Substitutions in a minibinder against a DUF4936 family protein

The target was a DUF4936 family protein from Niveibacterium, possibly just one domain of it, and the binder was a helical protein of 85 residues.

Target sequence: MSHLYIYYRIRPGTHETASVLAHAMLASLAQYAGHGRLMRRADDAETWMEVYEDVRSAPALLAAREHAVSSSGFAELIVGGAMHVEHFLPLEAQACA

Starting binder: NMVAEMLKEKFEKLKEAAVEFGLSEEEKEKMMKEFGKLAALIEKLQKNIKDEEFLKHLVEAVYENFKREFFERVRRERKEKGEKQ

Predicted complex (target, then binder):
């Protein structure tokens, strides 16, 4: 199963609005992942990370997320509109045993 | 309108959850005040969001996240109070 980590810097003064919109995006994407949550970097409160675990199709989730970003105007609340995607697989994903 | 109706429904659901959990009157008043602030923010945001399905997710997500975090906070506070004997 894929895991997606999507992080970005939020613009100062937009924390409350960005929070409700990010949680709405997580909810709109729930069908694509087994678990979703929003985190912040411990030493940088302006850097947030969306965590999606047990993703069945990363391309499908990312396409749906792009639509949610467009619909909500979320990109206007983040620095440079820049969102970074890290795509991971379990280390033991090979069926060797 | 749709958002206002959904928010009214969520306030009623919170009241039901408060009874089921056993919130004090003070805790219930705090819950209603805090969620009321989020409801006002949602009504402000709906002016610029045209996607009706996204607005439904916005209301649902804010409600579910608030409910989870508020009751977790009450549990933690009660445990700390009980441990101060």
């Amino acid at each position: 199963m894929s895991h997606l980590y999507i992080y970005y810097r939020i613009r100062p003064g937009t924390h409350e609005t960005a929070s409700v919109l990010a949680h709405a995006m997580l909810a709109s994407l729930a069908q694509y992942a087994g678990h979703g949550r929003l985190m912040r970097r411990a030493d940088d409160a302006e850097t947030w990370m969306e965590v999606y675990e047990d993703v069945r199709s990363a391309p499908a989730l990312l396409a749906a997320r792009e639509h949610a970003v467009s619909s909500s105007g979320f990109a206007e609340l983040i620095v440079g509109g820049a969102m970074h995607v890290e795509h991971f697989l379990p280390l033991e994903a090979q069926a060797c045993a | 309108n749709m958002v206002a109706e959904m928010l009214k429904e969520k306030f009623e659901k919170l009241k039901e959850a408060a009874v089921e959990f056993g919130l004090s009157e003070e805790e219930k008043e705090k819950m209603m005040k805090e969620f009321g602030k989020l409801a006002a923010l949602i009504e402000k945001l709906q002016k610029n969001i045209k996607d009706e399905e996204f607005l439904k997710h916005l209301v649902e997500a804010v409600y579910e996240n608030f409910k989870r975090e508020f009751f977790e906070r009450v549990r933690r506070e009660r445990k700390e109070k009980g441990e101060k004997q």

The site lay on target helices, spanning Glu16 to Ser28 and His67 to Ser72. From the binder's second helix, Leu41 lay against target Glu16 and Val20, and Leu45 against Thr17. The loop residue Asp51 hydrogen-bonded to target Ser71, and the third helix supplied Phe54, His57, Leu58, Ala61, Val62 and Asn65. Nothing was measured in the lab; structures and outcomes alike were computed. Each trial made substitutions in the binder, working from the best design so far, called the parent.

In trial 1, Leu41Met gave a much poorer predicted binder. Leucine had rested on target Glu16 and Val20, but the variant could not be placed reliably. Methionine is similarly hydrophobic, though longer and more flexible, so shape may have mattered here as well as greasiness.

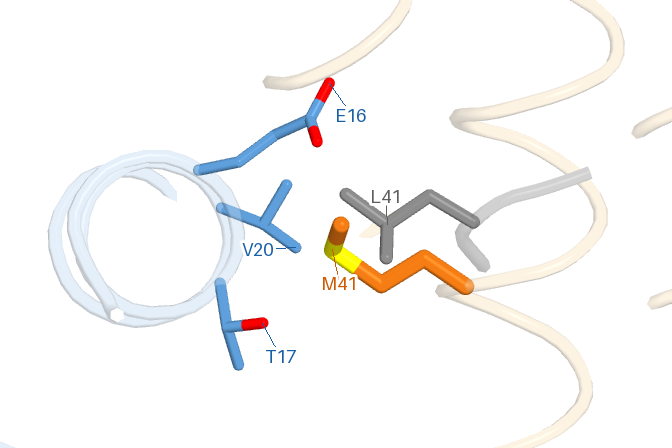
Leu41Met near target Glu16, Thr17 and Val20, with the old side chain gray, the new one orange and target residues blue. Only one of the repeated predictions is pictured each time, with dashes for its possible hydrogen bonds; some don't hold up in repeat predictions, and the text doesn't count them.

Trial 2, Leu41Phe + His57Asn + Ala61Gln + Asn65His, ranked far lower. In the parent, His57 touched target Ser28, while Ala61 and Asn65 both met His23. With these and Leu41 changed together, no dependable complex emerged, and no single substitution could be blamed.

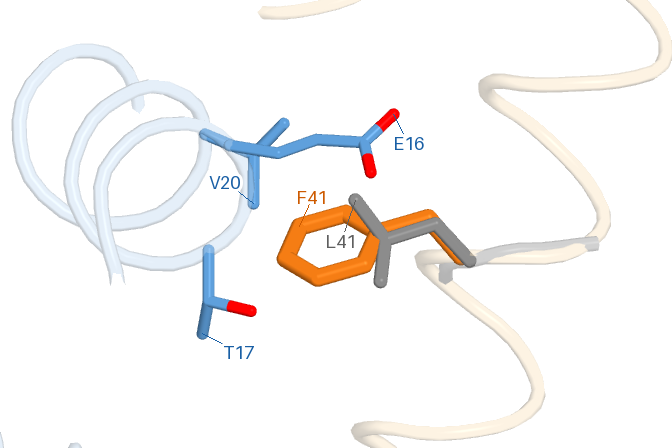
Leu41Phe, laid onto the parent's pose, near target Glu16, Thr17 and Val20.

With Leu41Val + Leu45Met + Asp51Gly + Leu58Glu in trial 3, computed binding fell steeply, and the binder's position became uncertain. Glycine could not keep Asp51's side-chain hydrogen bond, and glutamate put a charge where Leu58 had covered the nonpolar target residues Val20 and Ala24. Either could have been costly, as could the other changes.

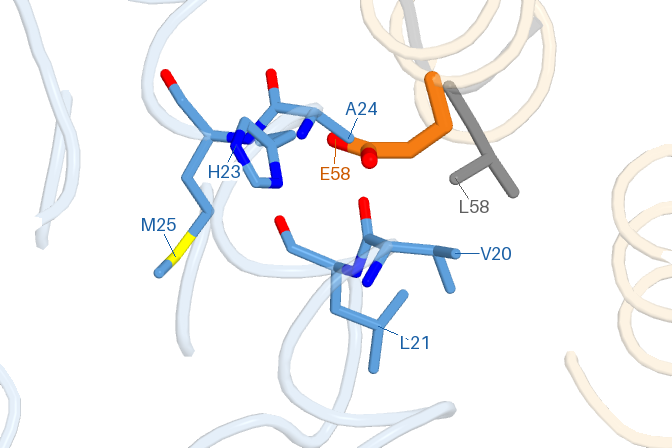
Leu58Glu, laid onto the parent's pose, near target Val20, Leu21 and Ala24.

His57Asn alone, in trial 4, was predicted to impair binding severely. The smaller amide still touched target Ser28. Elsewhere, target Leu21 exchanged its contact with Phe54 for one with Leu45, and Asp51 stopped packing against Ser71. This suggested a shift in how the binder sat, though it hardly explained so large a drop.

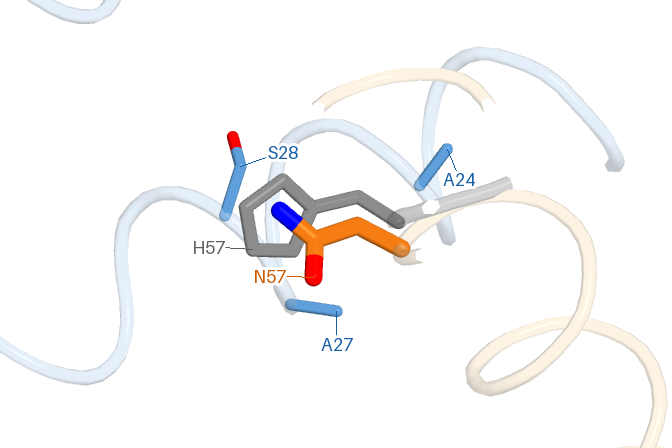
His57Asn beside target Ala24, Ala27 and Ser28.

Trial 5 combined Leu45Ile + Asp51Pro + His57Tyr + Leu58Glu and was expected to be a far weaker binder. It had no trustworthy pose. As in trial 3, the side chain bonding to target Ser71 was gone and a carboxylate replaced the leucine facing Val20 and Ala24, but neither effect was isolated.

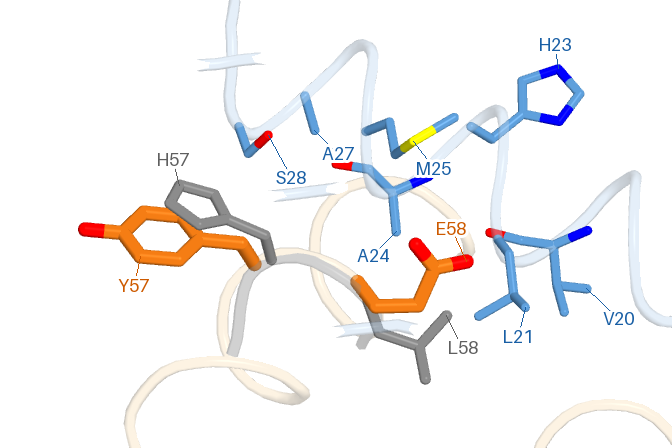
Leu58Glu and His57Tyr, laid onto the parent's pose, near target Val20, Ala24, Ala27 and Ser28.

In trial 6, Leu41Tyr ranked far lower, and the model could not settle on a complex. A rigid aromatic ring may have fitted poorly against target Glu16 and Val20. Together with the methionine result, this pointed to a preference for leucine's compact, branched shape.

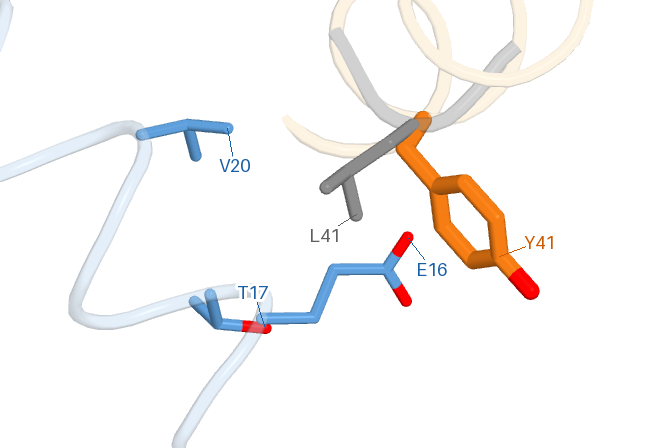
Leu41Tyr, laid onto the parent's pose, near target Glu16, Thr17 and Val20.

Trial 7, Leu41Ile + Ile49Val + Phe54Trp + Ala61Leu, was a poorer predicted binder. Ile41 added target Thr17, and Val49 rested on Ser72. Phe54 had nestled among target Leu21, Ala24, Met25, Ala68 and Ser72; tryptophan gave up Ala24 and reached Ser71. Leu61 met Ala24 and Ala27 instead of His23. Binder Asn48 gained a hydrogen bond to the backbone of target Gly73 and Leu45 gained Val20 and Leu21, but His57 and Leu58 lost their contacts. The bulkier side chains may have propped the third helix away.

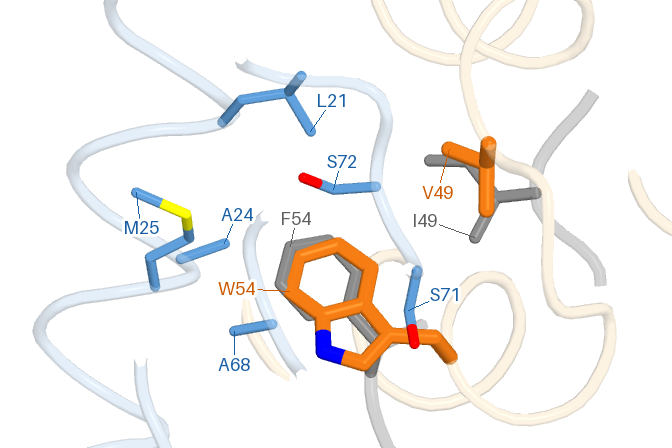
Phe54Trp and Ile49Val among target Leu21, Met25, Ala68, Ser71 and Ser72.

Computed binding went down sharply with Ala61Phe in trial 8. The ring kept target His23 and added Ala24 and Ala27, while His57 gained a hydrogen bond to the Ala24 backbone. However, Phe54 lost Ala24 and Ala68, and Leu41 lost Val20. The ring probably acted as a wedge, making local contacts at the expense of packing elsewhere.

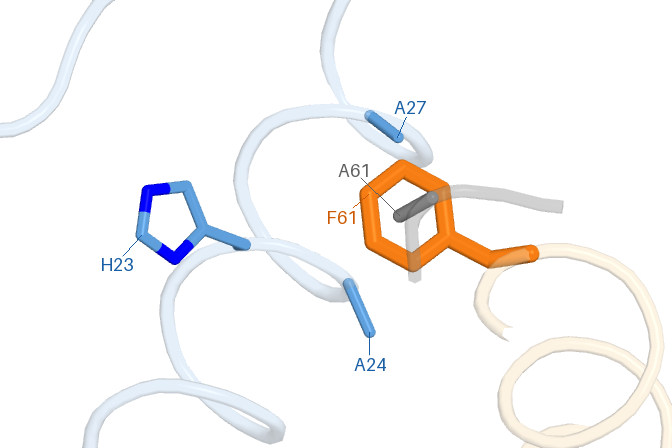
Ala61Phe against target His23, Ala24 and Ala27.

Trial 9, Ala4Glu + Lys47Phe + His57Glu + Arg76Glu, ranked far lower and yielded no reliable placement. Of these positions, only 57 had steadily touched the target, at Ser28. A charge there was a plausible cause, but the other substitutions also made the binder more negative and might have disturbed its fold.

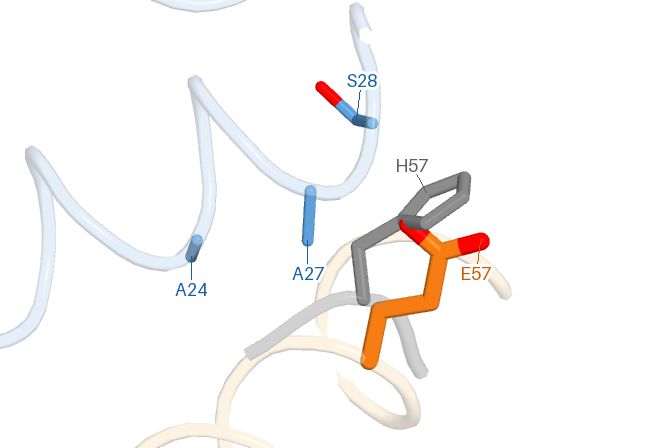
His57Glu near target Ala24, Ala27 and Ser28.

In trial 10, Phe54Gly was predicted to impair binding greatly, leaving the complex undefined. It removed the ring that bridged target Leu21, Ala24 and Met25 on one side and Ala68 and Ser72 on the other. An emptied hydrophobic hollow was the likely cost, perhaps compounded by glycine loosening the helix.

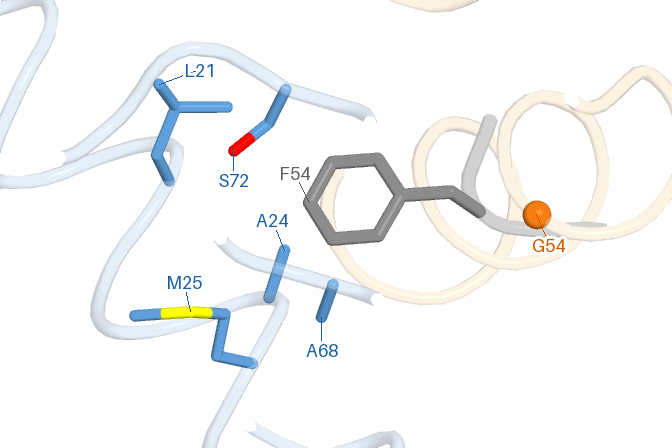
Phe54Gly amid target Leu21, Ala24, Met25, Ala68 and Ser72.

Leu58Ala, in trial 11, gave a better predicted binder and became the parent. Leucine had pressed on target Val20 and Ala24, which alanine only grazed. Binder Asn65 gained a hydrogen bond to target His23, while Leu45 left Thr17 and Asp51 eased off Ser71. Less bulk may have let the third helix settle more comfortably against the target.

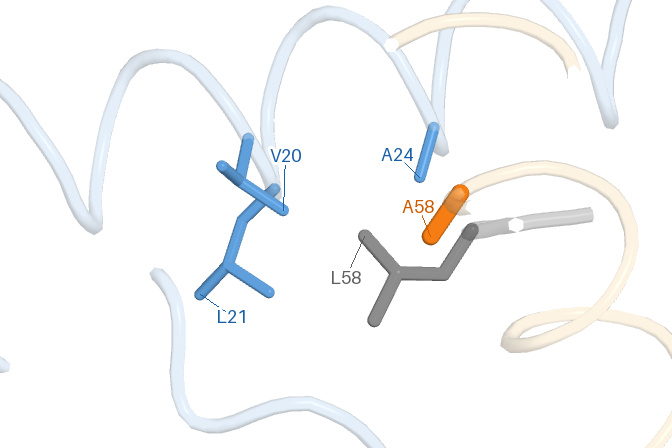
Leu58Ala facing target Val20, Leu21 and Ala24.

Trial 12 made His57Asn in this new parent, and it ranked lower. Histidine here touched target Ala27 and Ser28, and so did asparagine, so the contacts did not explain the decline. As a lone substitution, asparagine had now trailed histidine in both backgrounds.

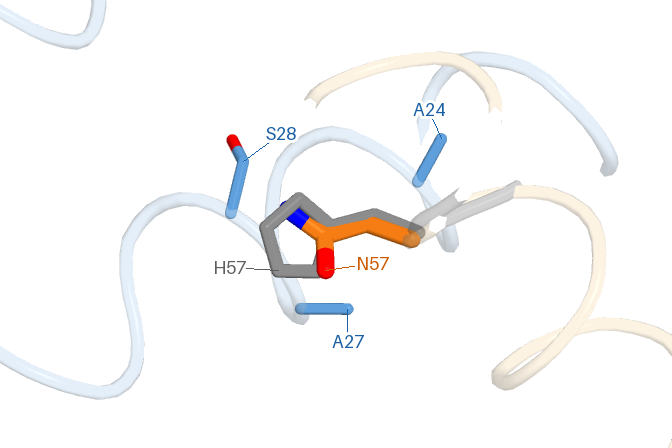
His57Asn next to target Ala24, Ala27 and Ser28.

Trial 13, Leu41Asn + Leu45Tyr + Ile49Glu + His57Trp, was expected to be a much weaker binder. No convincing arrangement was found. The leucines that had covered target Val20 and the isoleucine on Ser72 all became more polar, and a larger ring replaced the histidine beside Ala27 and Ser28. Their separate costs remained unknown.

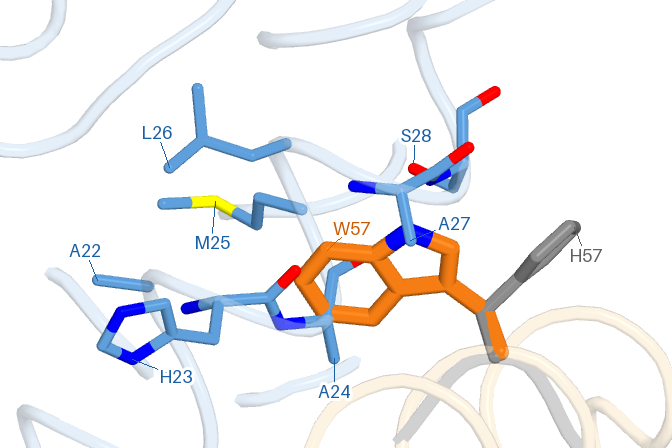
His57Trp, laid onto the parent's pose, near target Ala24, Ala27 and Ser28.

In trial 14, Ile49Tyr + Asp51Ile + His57Tyr + Val62Phe sent computed binding far down. Aromatic rings replaced the residues facing target Ser72, Ser28 and Val20, while Asp51 had only brushed Ser71. Crowding was a reasonable guess, but there was no dependable pose to confirm it.

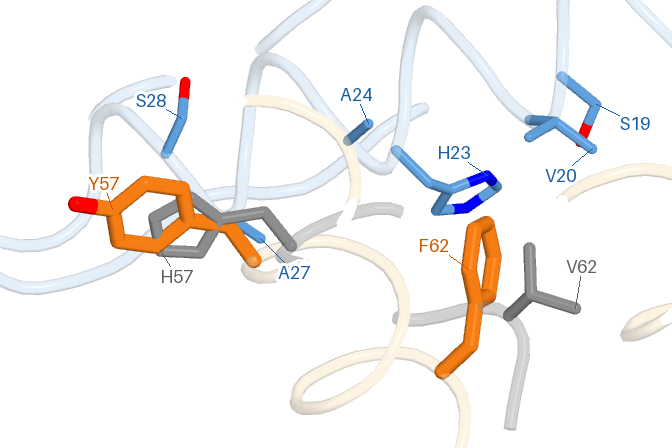
His57Tyr and Val62Phe near target Val20, His23, Ala24, Ala27 and Ser28.

Phe54Met, in trial 15, ranked far lower, with the binder no longer clearly located. Methionine kept the hydrophobic character but lacked the flat, rigid face that had lain between target Met25 and Ala68. Taken with the glycine result, this suggested that the hollow suited a ring of phenylalanine's size.

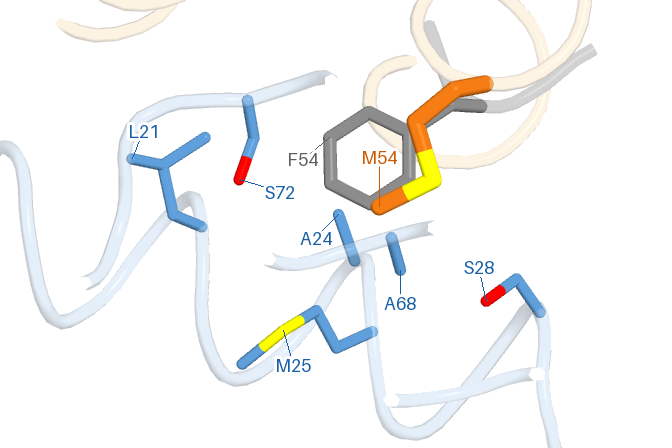
Phe54Met amid target Leu21, Ala24, Met25, Ala68 and Ser72.

Trial 16, Leu45Tyr, produced a much poorer predicted binder whose placement was unresolved. Leucine had sat on target Val20 in this parent. Tyrosine's longer ring and hydroxyl may have been hard to accommodate on that nonpolar surface, and this substitution could alone have accounted for the result of trial 13.

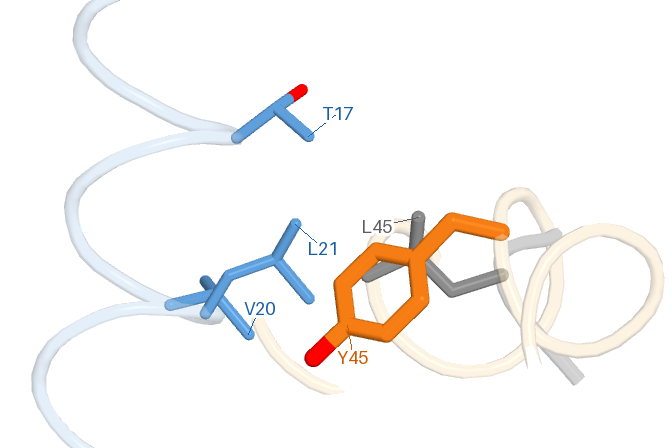
Leu45Tyr, laid onto the parent's pose, near target Thr17, Val20 and Leu21.

In trial 17, Gln46Ser + His57Asn + Ala58Leu + Val62Gly was predicted to improve binding and was kept. The restored Leu58 again covered target Val20 and Ala24, Gly62 gave up valine's contact with Val20, and Leu45 gained Thr17 and Leu21. Asn57 retained Ala27 and Ser28, and position 46 made no steady target contact before or after. Shrinking residue 62 may have relieved the same crowding near Val20 as shrinking residue 58 had. No substitution could be credited individually, however, and His57Asn had ranked lower on its own.

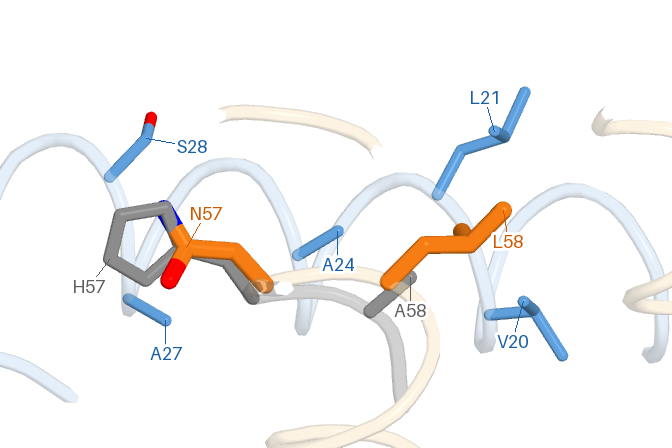
His57Asn and Ala58Leu against target Val20, Leu21, Ala24, Ala27 and Ser28.

That design was the best overall. It ranked far higher than the start, had a confidently predicted interface, and differed from the start by Gln46Ser + His57Asn + Val62Gly.

Final binder: NMVAEMLKEKFEKLKEAAVEFGLSEEEKEKMMKEFGKLAALIEKLSKNIKDEEFLKNLVEAGYENFKREFFERVRRERKEKGEKQ

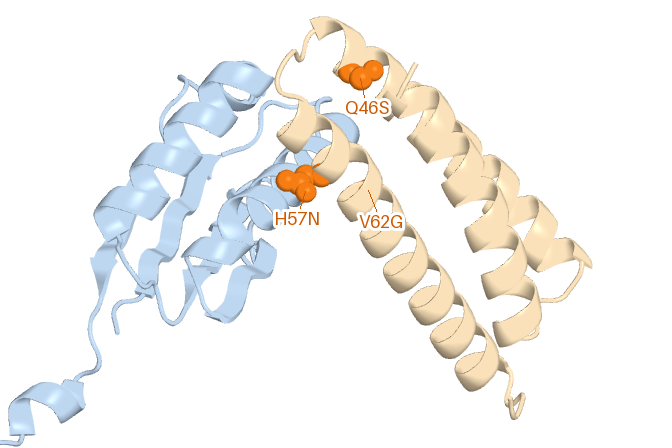
The whole final complex, with the target pale blue, the binder pale orange and side chains that differ from the start as orange spheres.

For this target, the predictions favored a close, uncrowded hydrophobic fit. On the binder, that meant phenylalanine at 54, between target Ala24, Met25, Ala68 and Ser72; leucine at 41, against Glu16; and leucine at 45, over Thr17, Val20 and Leu21. Ile49 remained on target Ser72, and the small Ala61 and polar Asn65 on His23. Facing target Val20, the higher-ranking designs had a small residue at either 58 or 62, pairing Ala58 with Val62 or Leu58 with Gly62. Position 57, beside target Ala27 and Ser28, suited a modest polar side chain, with histidine preferred in direct comparisons and asparagine tolerated in the final combination. The predictions argued against aromatic rings at 41, 45 and 61, methionine at 41 or 54, and emptying position 54. Glutamate at 57 or 58 also looked unfavorable, though it was tried only alongside other substitutions.